Q: The target is a TNFR-Cys domain-containing protein from Callorhinchus milii, with this sequence: MGLNPGFLLFFTWPLVDVMTVDDCQEHEYWAEGGNCVACKECGAGLELSQDCGFGTGGDGQCVRCGHNRYKETWGFGKCKRCLSCSLFNRLQKSNCTALSNSVCGDCLVG

The starting antibody Fv, numbered sequentially along each chain, is: VH: QVQLQESGPGLVKPSQTLSLTCTVSAYSISGTPLWNWIRQHPGKGLEWIGYIFYSGRTNYNPSLKSRVTISRDTSKNQFSLKLSSVTAADTAVYYCAREDFDLGIDSWGQGTTLTVSS VL: DIQMTQSPSSLSASVGDRVTITCRASQNISDFLAWYQQKPGKVPKPLIYSASKLHSGVPSRFSGSGSGTDFTLTISSLQPEDVATYFCHQYYSYPSTFGAGTKLELK

A: All structures and binding effects here are computed predictions rather than measurements.

Q: What does light Y94V do?

A: Light Tyr94 in CDR-L3 rests against target Leu46 and hydrogen-bonds to target Arg64, while its backbone pairs with that of target Cys62. With valine, predicted binding is improved, and this mutant becomes the baseline. Valine gives up the Leu46 and Arg64 contacts but keeps the backbone bond and fits against Cys62. Its branched side chain may favor the extended shape that this pairing needs.

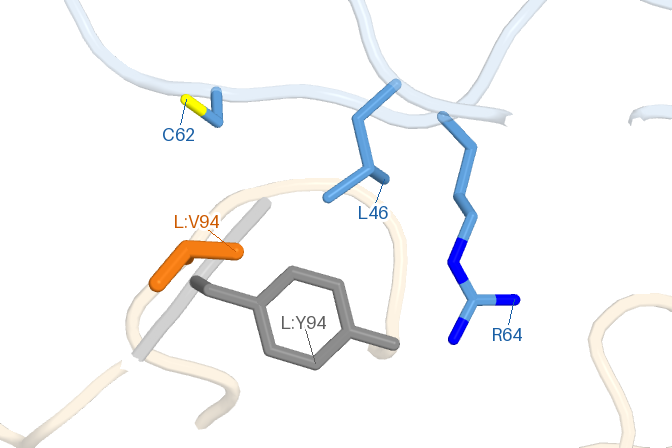
Light Y94V is shown with target Leu46, Cys62 and Arg64, with the old side chain gray, the new one orange and target residues blue. These views use one predicted model apiece and draw its polar contacts as dashes; the text goes by what most predictions agree on, which may be fewer bonds.

Q: And light Y91F, in the same loop?

A: Light Tyr91 lies against target Arg64 and hydrogen-bonds to it through its own backbone. Predicted binding is essentially unchanged, so the baseline stays. Phenylalanine keeps both contacts, suggesting that the hydroxyl contributes little.

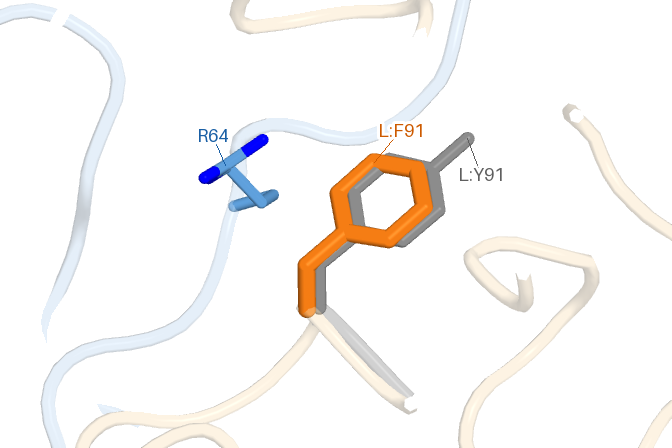
Light Y91F is shown beside target Arg64.

Q: What about light D31N with light Y91L?

A: Light Asp31 in CDR-L1 touches and hydrogen-bonds to target His67, while light Tyr91 flanks target Arg64. Predicted affinity falls sharply, and neither mutation is kept. Asparagine makes no steady contact, and leucine retains only the backbone bond. Elsewhere, light Val94 gains contact with target Leu46, and heavy Thr32 loses target Leu99. Losing either the His67 bond or the ring beside Arg64 could be responsible.

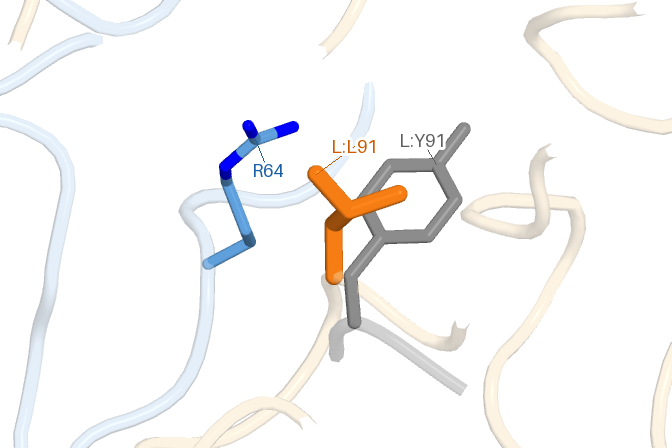
Light Y91L is shown beside target Arg64.

Q: How does heavy Y54S with light V94Y fare?

A: Heavy Tyr54 in CDR-H2 grazes target Ala44 and Glu72, and light Val94 holds target Cys62. The pair is expected to reduce affinity greatly and is dropped. Serine has no lasting contact, while the restored tyrosine resumes its original interactions. Undoing the valine probably explains some of the loss, but the serine's share is not isolated.

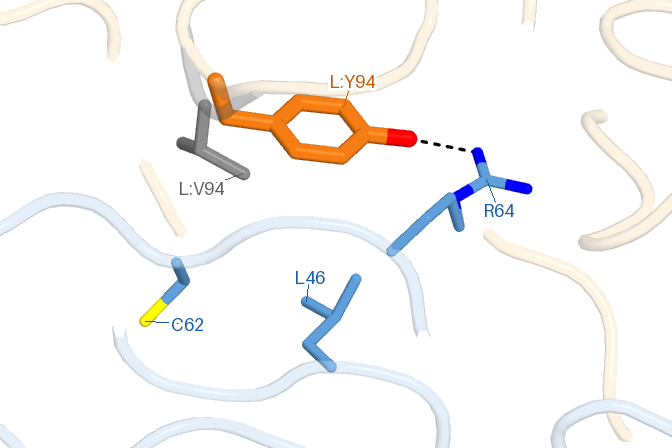
Light V94Y appears with target Leu46, Cys62 and Arg64.

Q: What if light V94Y comes with heavy N59D instead?

A: Heavy Asn59 in CDR-H2 brushes target Leu46, and light Val94 again starts against target Cys62. Predicted binding is reduced, leaving the baseline in place. Aspartate makes no steady contact, and tyrosine meets target Leu46 and Arg64 while keeping the backbone bond. The reversion may be enough to explain this, even though tyrosine touches more of the target.

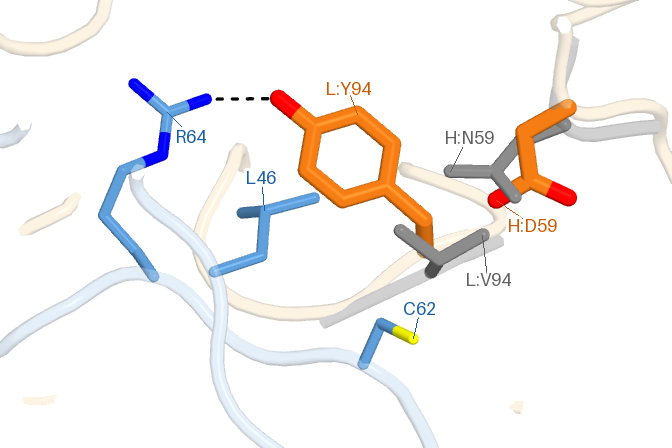
Light V94Y and heavy N59D appear with target Leu46, Cys62 and Arg64.

Q: And heavy N59P with light V94G?

A: These replace the same residues, near target Leu46 and against target Cys62 respectively. Predicted affinity falls, and the mutant is set aside. Proline finds no stable partner, and glycine only skims Cys62, without the backbone bond. Glycine's flexibility may loosen that pairing, though proline could also distort CDR-H2.

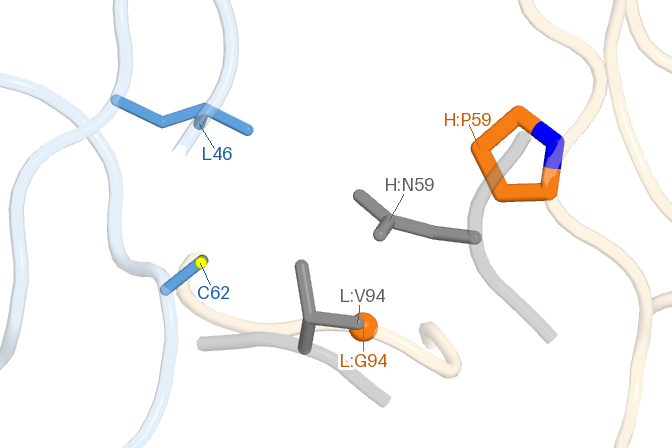
Light V94G and heavy N59P are shown with target Leu46 and Cys62.

Q: What happens with heavy L34N and heavy Y51N?

A: Heavy Leu34 in CDR-H1 has marginal contact with target Arg64, as heavy Tyr51 in CDR-H2 does with target Leu46. Predicted binding is greatly reduced, so the baseline stands. The complex cannot be modelled reliably, leaving the new contacts unknown. These bulky residues may support the binding loops in a way that small polar ones cannot.

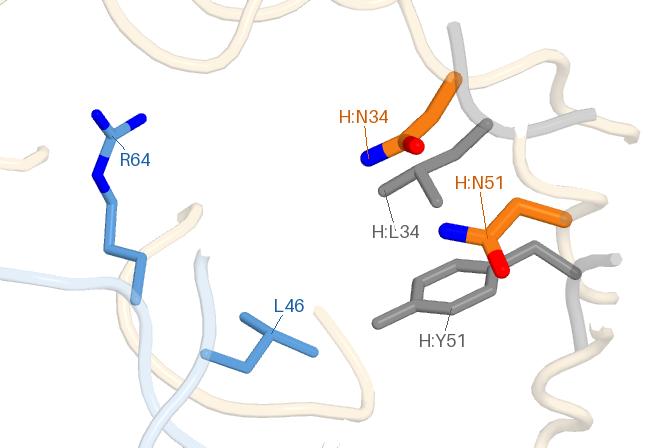
Heavy L34N and Y51N are shown with target Leu46 and Arg64.

Q: What about heavy D100Y with light Y91M?

A: Heavy Asp100 in CDR-H3 just reaches target Arg64, against which light Tyr91 lies. Predicted affinity falls steeply, and both mutations are discarded. The new tyrosine has no steady contact, and methionine keeps only the backbone bond. As with leucine, this suggests that Arg64 prefers an aromatic neighbor, although neither replacement is tested alone.

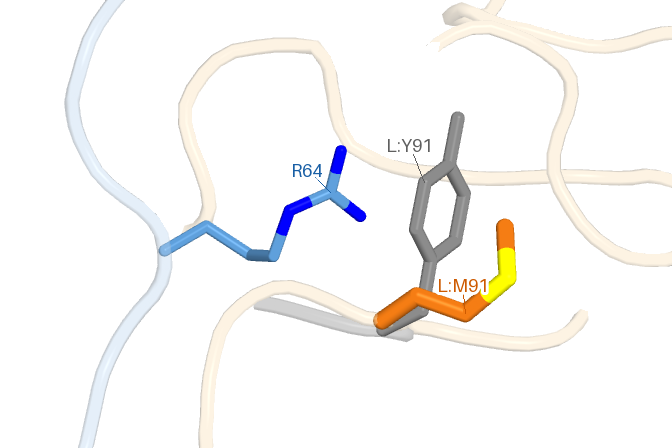
Light Y91M is drawn beside target Arg64.

Q: How do heavy R57N and light D31E compare with the baseline?

A: Heavy Arg57 in CDR-H2 leans on target Trp74, and light Asp31 bonds to target His67. Predicted binding is about unchanged, and the pair is not adopted. Asparagine still meets Trp74 and glutamate keeps the hydrogen bond, though neither it nor light Phe32 now nestles against His67. Keeping the main partners may be sufficient here.

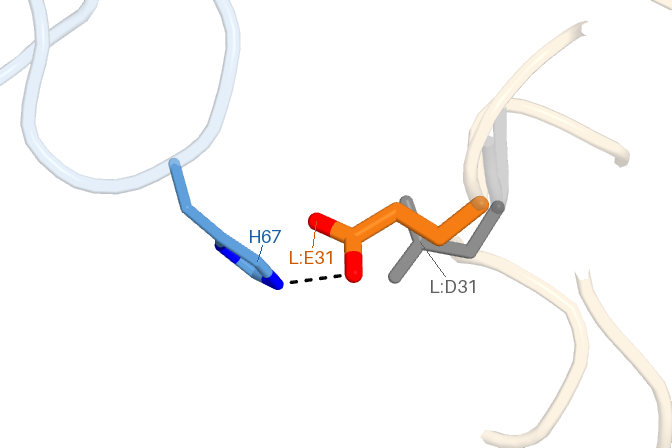
Light D31E is drawn beside target His67.

Q: And heavy F53V with light D31T?

A: Heavy Phe53 in CDR-H2 covers target Gly43 and Leu46, while light Asp31 engages target His67. This mutant is expected to reduce affinity substantially and is not kept. Threonine preserves the hydrogen bond but not the close fit, and valine has no steady contact. Losing the large hydrophobic ring seems the likelier cause, though threonine may contribute.

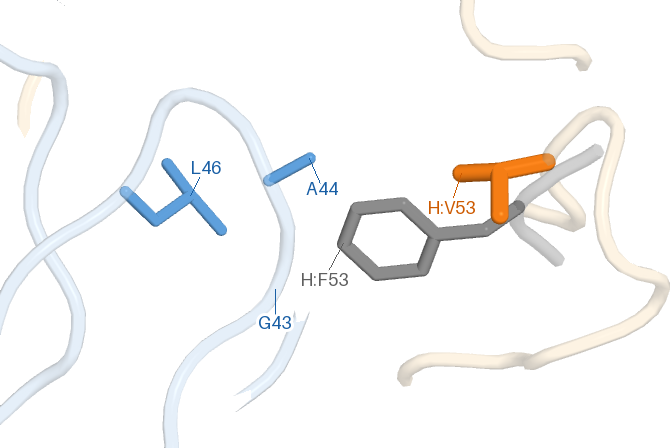
Heavy F53V appears with target Gly43, Ala44 and Leu46.

Q: What do light Y92E and light S93V do?

A: In CDR-L3, light Tyr92 sits against target Val63 and pairs backbones with target Arg64. Light Ser93 lightly touches target Gln61, Cys62 and Val63. Predicted affinity falls a long way, and the baseline is retained. No dependable bound arrangement emerges. A charge beside hydrophobic Val63, or added bulk next door, might disrupt the pairing with this target strand.

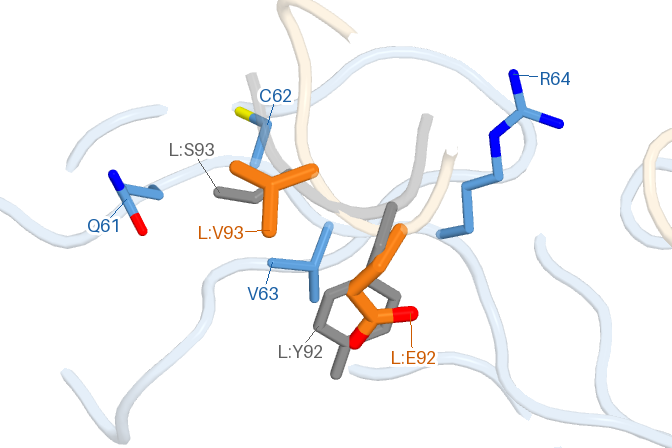
Light Y92E and S93V appear with target Gln61, Cys62, Val63 and Arg64.

Q: What about heavy Y51R alone?

A: Heavy Tyr51 has only a glancing contact with target Leu46. Predicted binding is strongly reduced, so tyrosine stays. As with the mutant carrying asparagine here, the antibody cannot be placed with confidence. So faint a contact does not explain this, and the ring may instead brace the binding site.

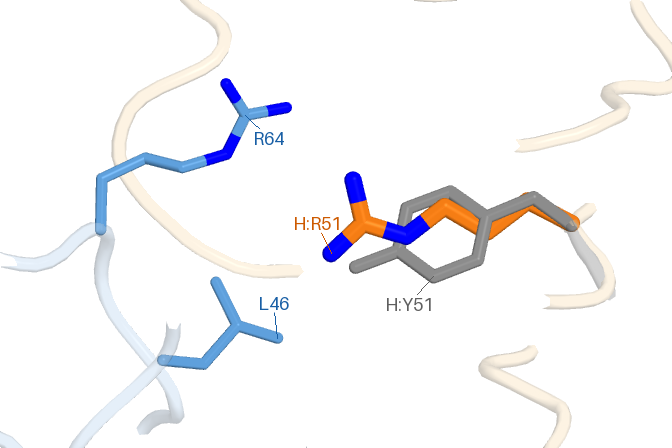
Heavy Y51R is overlaid on the baseline's pose, with target Leu46 and Arg64.

Q: How does heavy D102E with light S93A fare?

A: Heavy Asp102 in CDR-H3 has no steady target contact, and light Ser93 skims target Gln61 through Val63. Predicted affinity rises, and both mutations enter the baseline. Glutamate remains uninvolved, alanine settles against Gln61, and heavy Tyr54 gains contact with target Leu99. A small nonpolar side chain may fit well beside the strand, but the credit cannot be divided between the mutations.

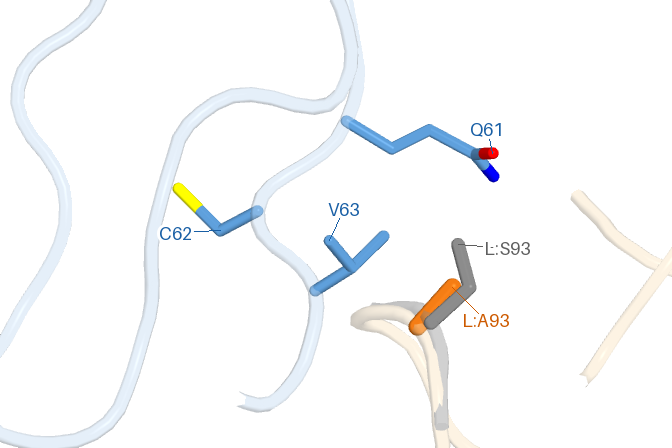
Light S93A is shown with target Gln61, Cys62 and Val63.

Q: And heavy D100E?

A: Heavy Asp100 grazes target Arg64. Predicted binding is effectively unchanged, so aspartate remains. Glutamate offers the same charge and the same faint contact, and its extra length apparently adds nothing.

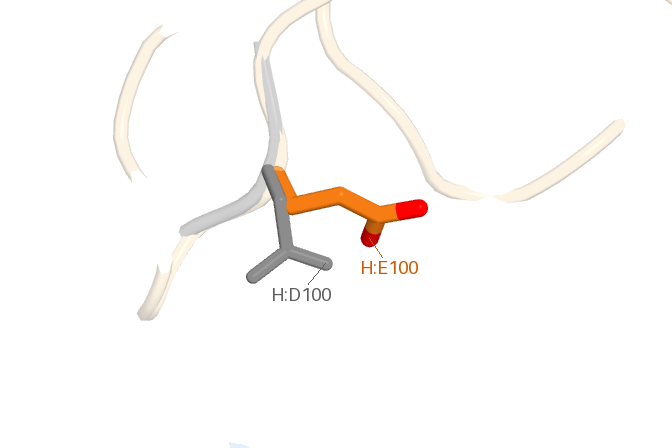
Heavy D100E is shown, with no target residue close enough to draw.

Q: What happens with heavy Y54A and heavy S55D?

A: In CDR-H2, heavy Tyr54 now rests on target Leu99, while heavy Ser55 has no steady partner. The pair is expected to enhance affinity and joins the baseline. Alanine loses the Leu99 contact, aspartate brushes target Trp74, and the backbone of heavy Asp100 gains a hydrogen bond to target Arg64. The loops may seat better around Arg64, though neither mutation can be credited alone.

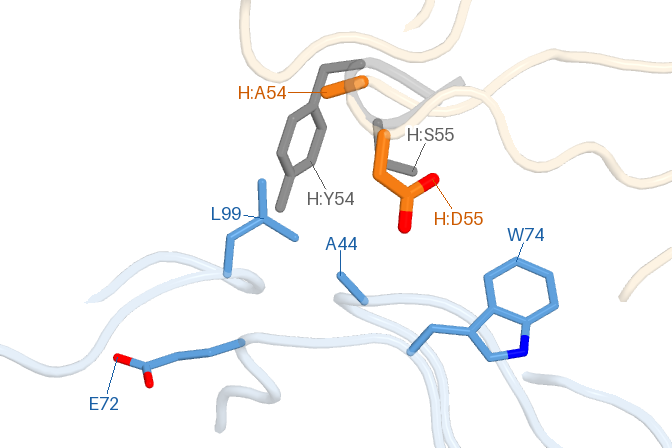
Heavy Y54A and S55D are shown with target Ala44, Glu72, Trp74 and Leu99.

Q: What does heavy T58V do?

A: Heavy Thr58 in CDR-H2 just reaches target Trp74. The mutation leaves predicted binding about unchanged and is not carried forward. Valine is equally peripheral, suggesting that the hydroxyl matters little.

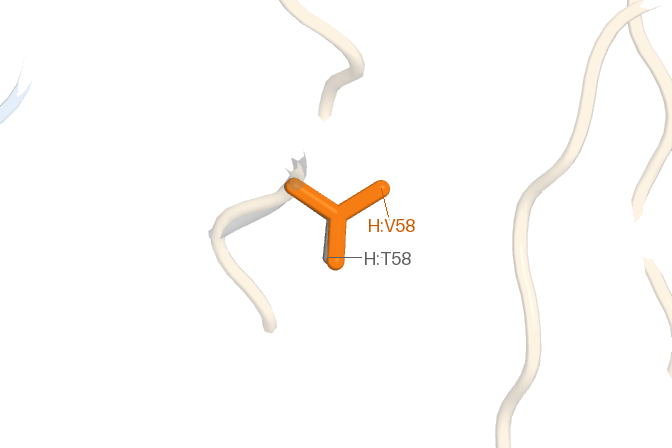
Heavy T58V is shown, with no target residue near enough to include.

Q: And heavy D55E?

A: Heavy Asp55 lightly touches target Trp74. Predicted binding is essentially unchanged, and the baseline holds. Glutamate touches it just as lightly, so length seems unimportant here.

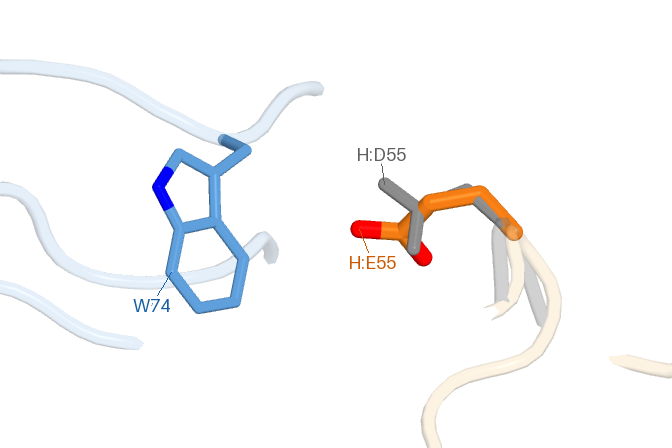
Heavy D55E is drawn beside target Trp74.

Q: Which design is best overall?

A: It carries heavy Y54A, S55D and D102E with light S93A and Y94V. Its predicted binding is greatly improved over the start, and its interface is modelled with confidence. Its sequence is: VH: QVQLQESGPGLVKPSQTLSLTCTVSAYSISGTPLWNWIRQHPGKGLEWIGYIFADGRTNYNPSLKSRVTISRDTSKNQFSLKLSSVTAADTAVYYCAREDFELGIDSWGQGTTLTVSS VL: DIQMTQSPSSLSASVGDRVTITCRASQNISDFLAWYQQKPGKVPKPLIYSASKLHSGVPSRFSGSGSGTDFTLTISSLQPEDVATYFCHQYYAVPSTFGAGTKLELK

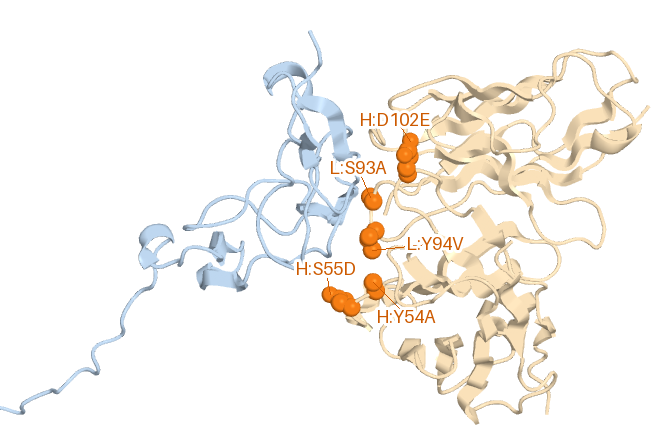
The whole final complex shows the target in pale blue and the antibody in pale orange, with side chains that differ from the start as orange spheres.

Q: What does this target want from a binder?

A: The predictions favor surrounding target Arg64 with an acid, aromatic rings and backbone hydrogen bonds. Heavy Glu99 supplies the salt bridge, and heavy Phe101, light Phe32 and light Tyr91 supply the rings, with phenylalanine also serving at light 91. The backbones of heavy Asp100 and Phe101 and light Tyr91 and Tyr92 provide the bonds.

Along the target strand from Gln61 to Arg64, they favor tyrosine at light 92, a small residue at light 93 and valine at light 94. Around this core, heavy Phe53 covers target Gly43, Leu46 and Trp74, heavy Thr32 meets target Leu99, heavy Arg57 leans on target Trp74, and an acid at light 31 bonds to target His67. Conservative changes at heavy 55, 58 and 100 are tolerated.

The predictions disfavor replacing heavy Tyr51, despite its minimal contact. On the less certain evidence of paired mutations, they also disfavor glycine at light 94 and losing the rings at heavy 53, light 91 or light 92.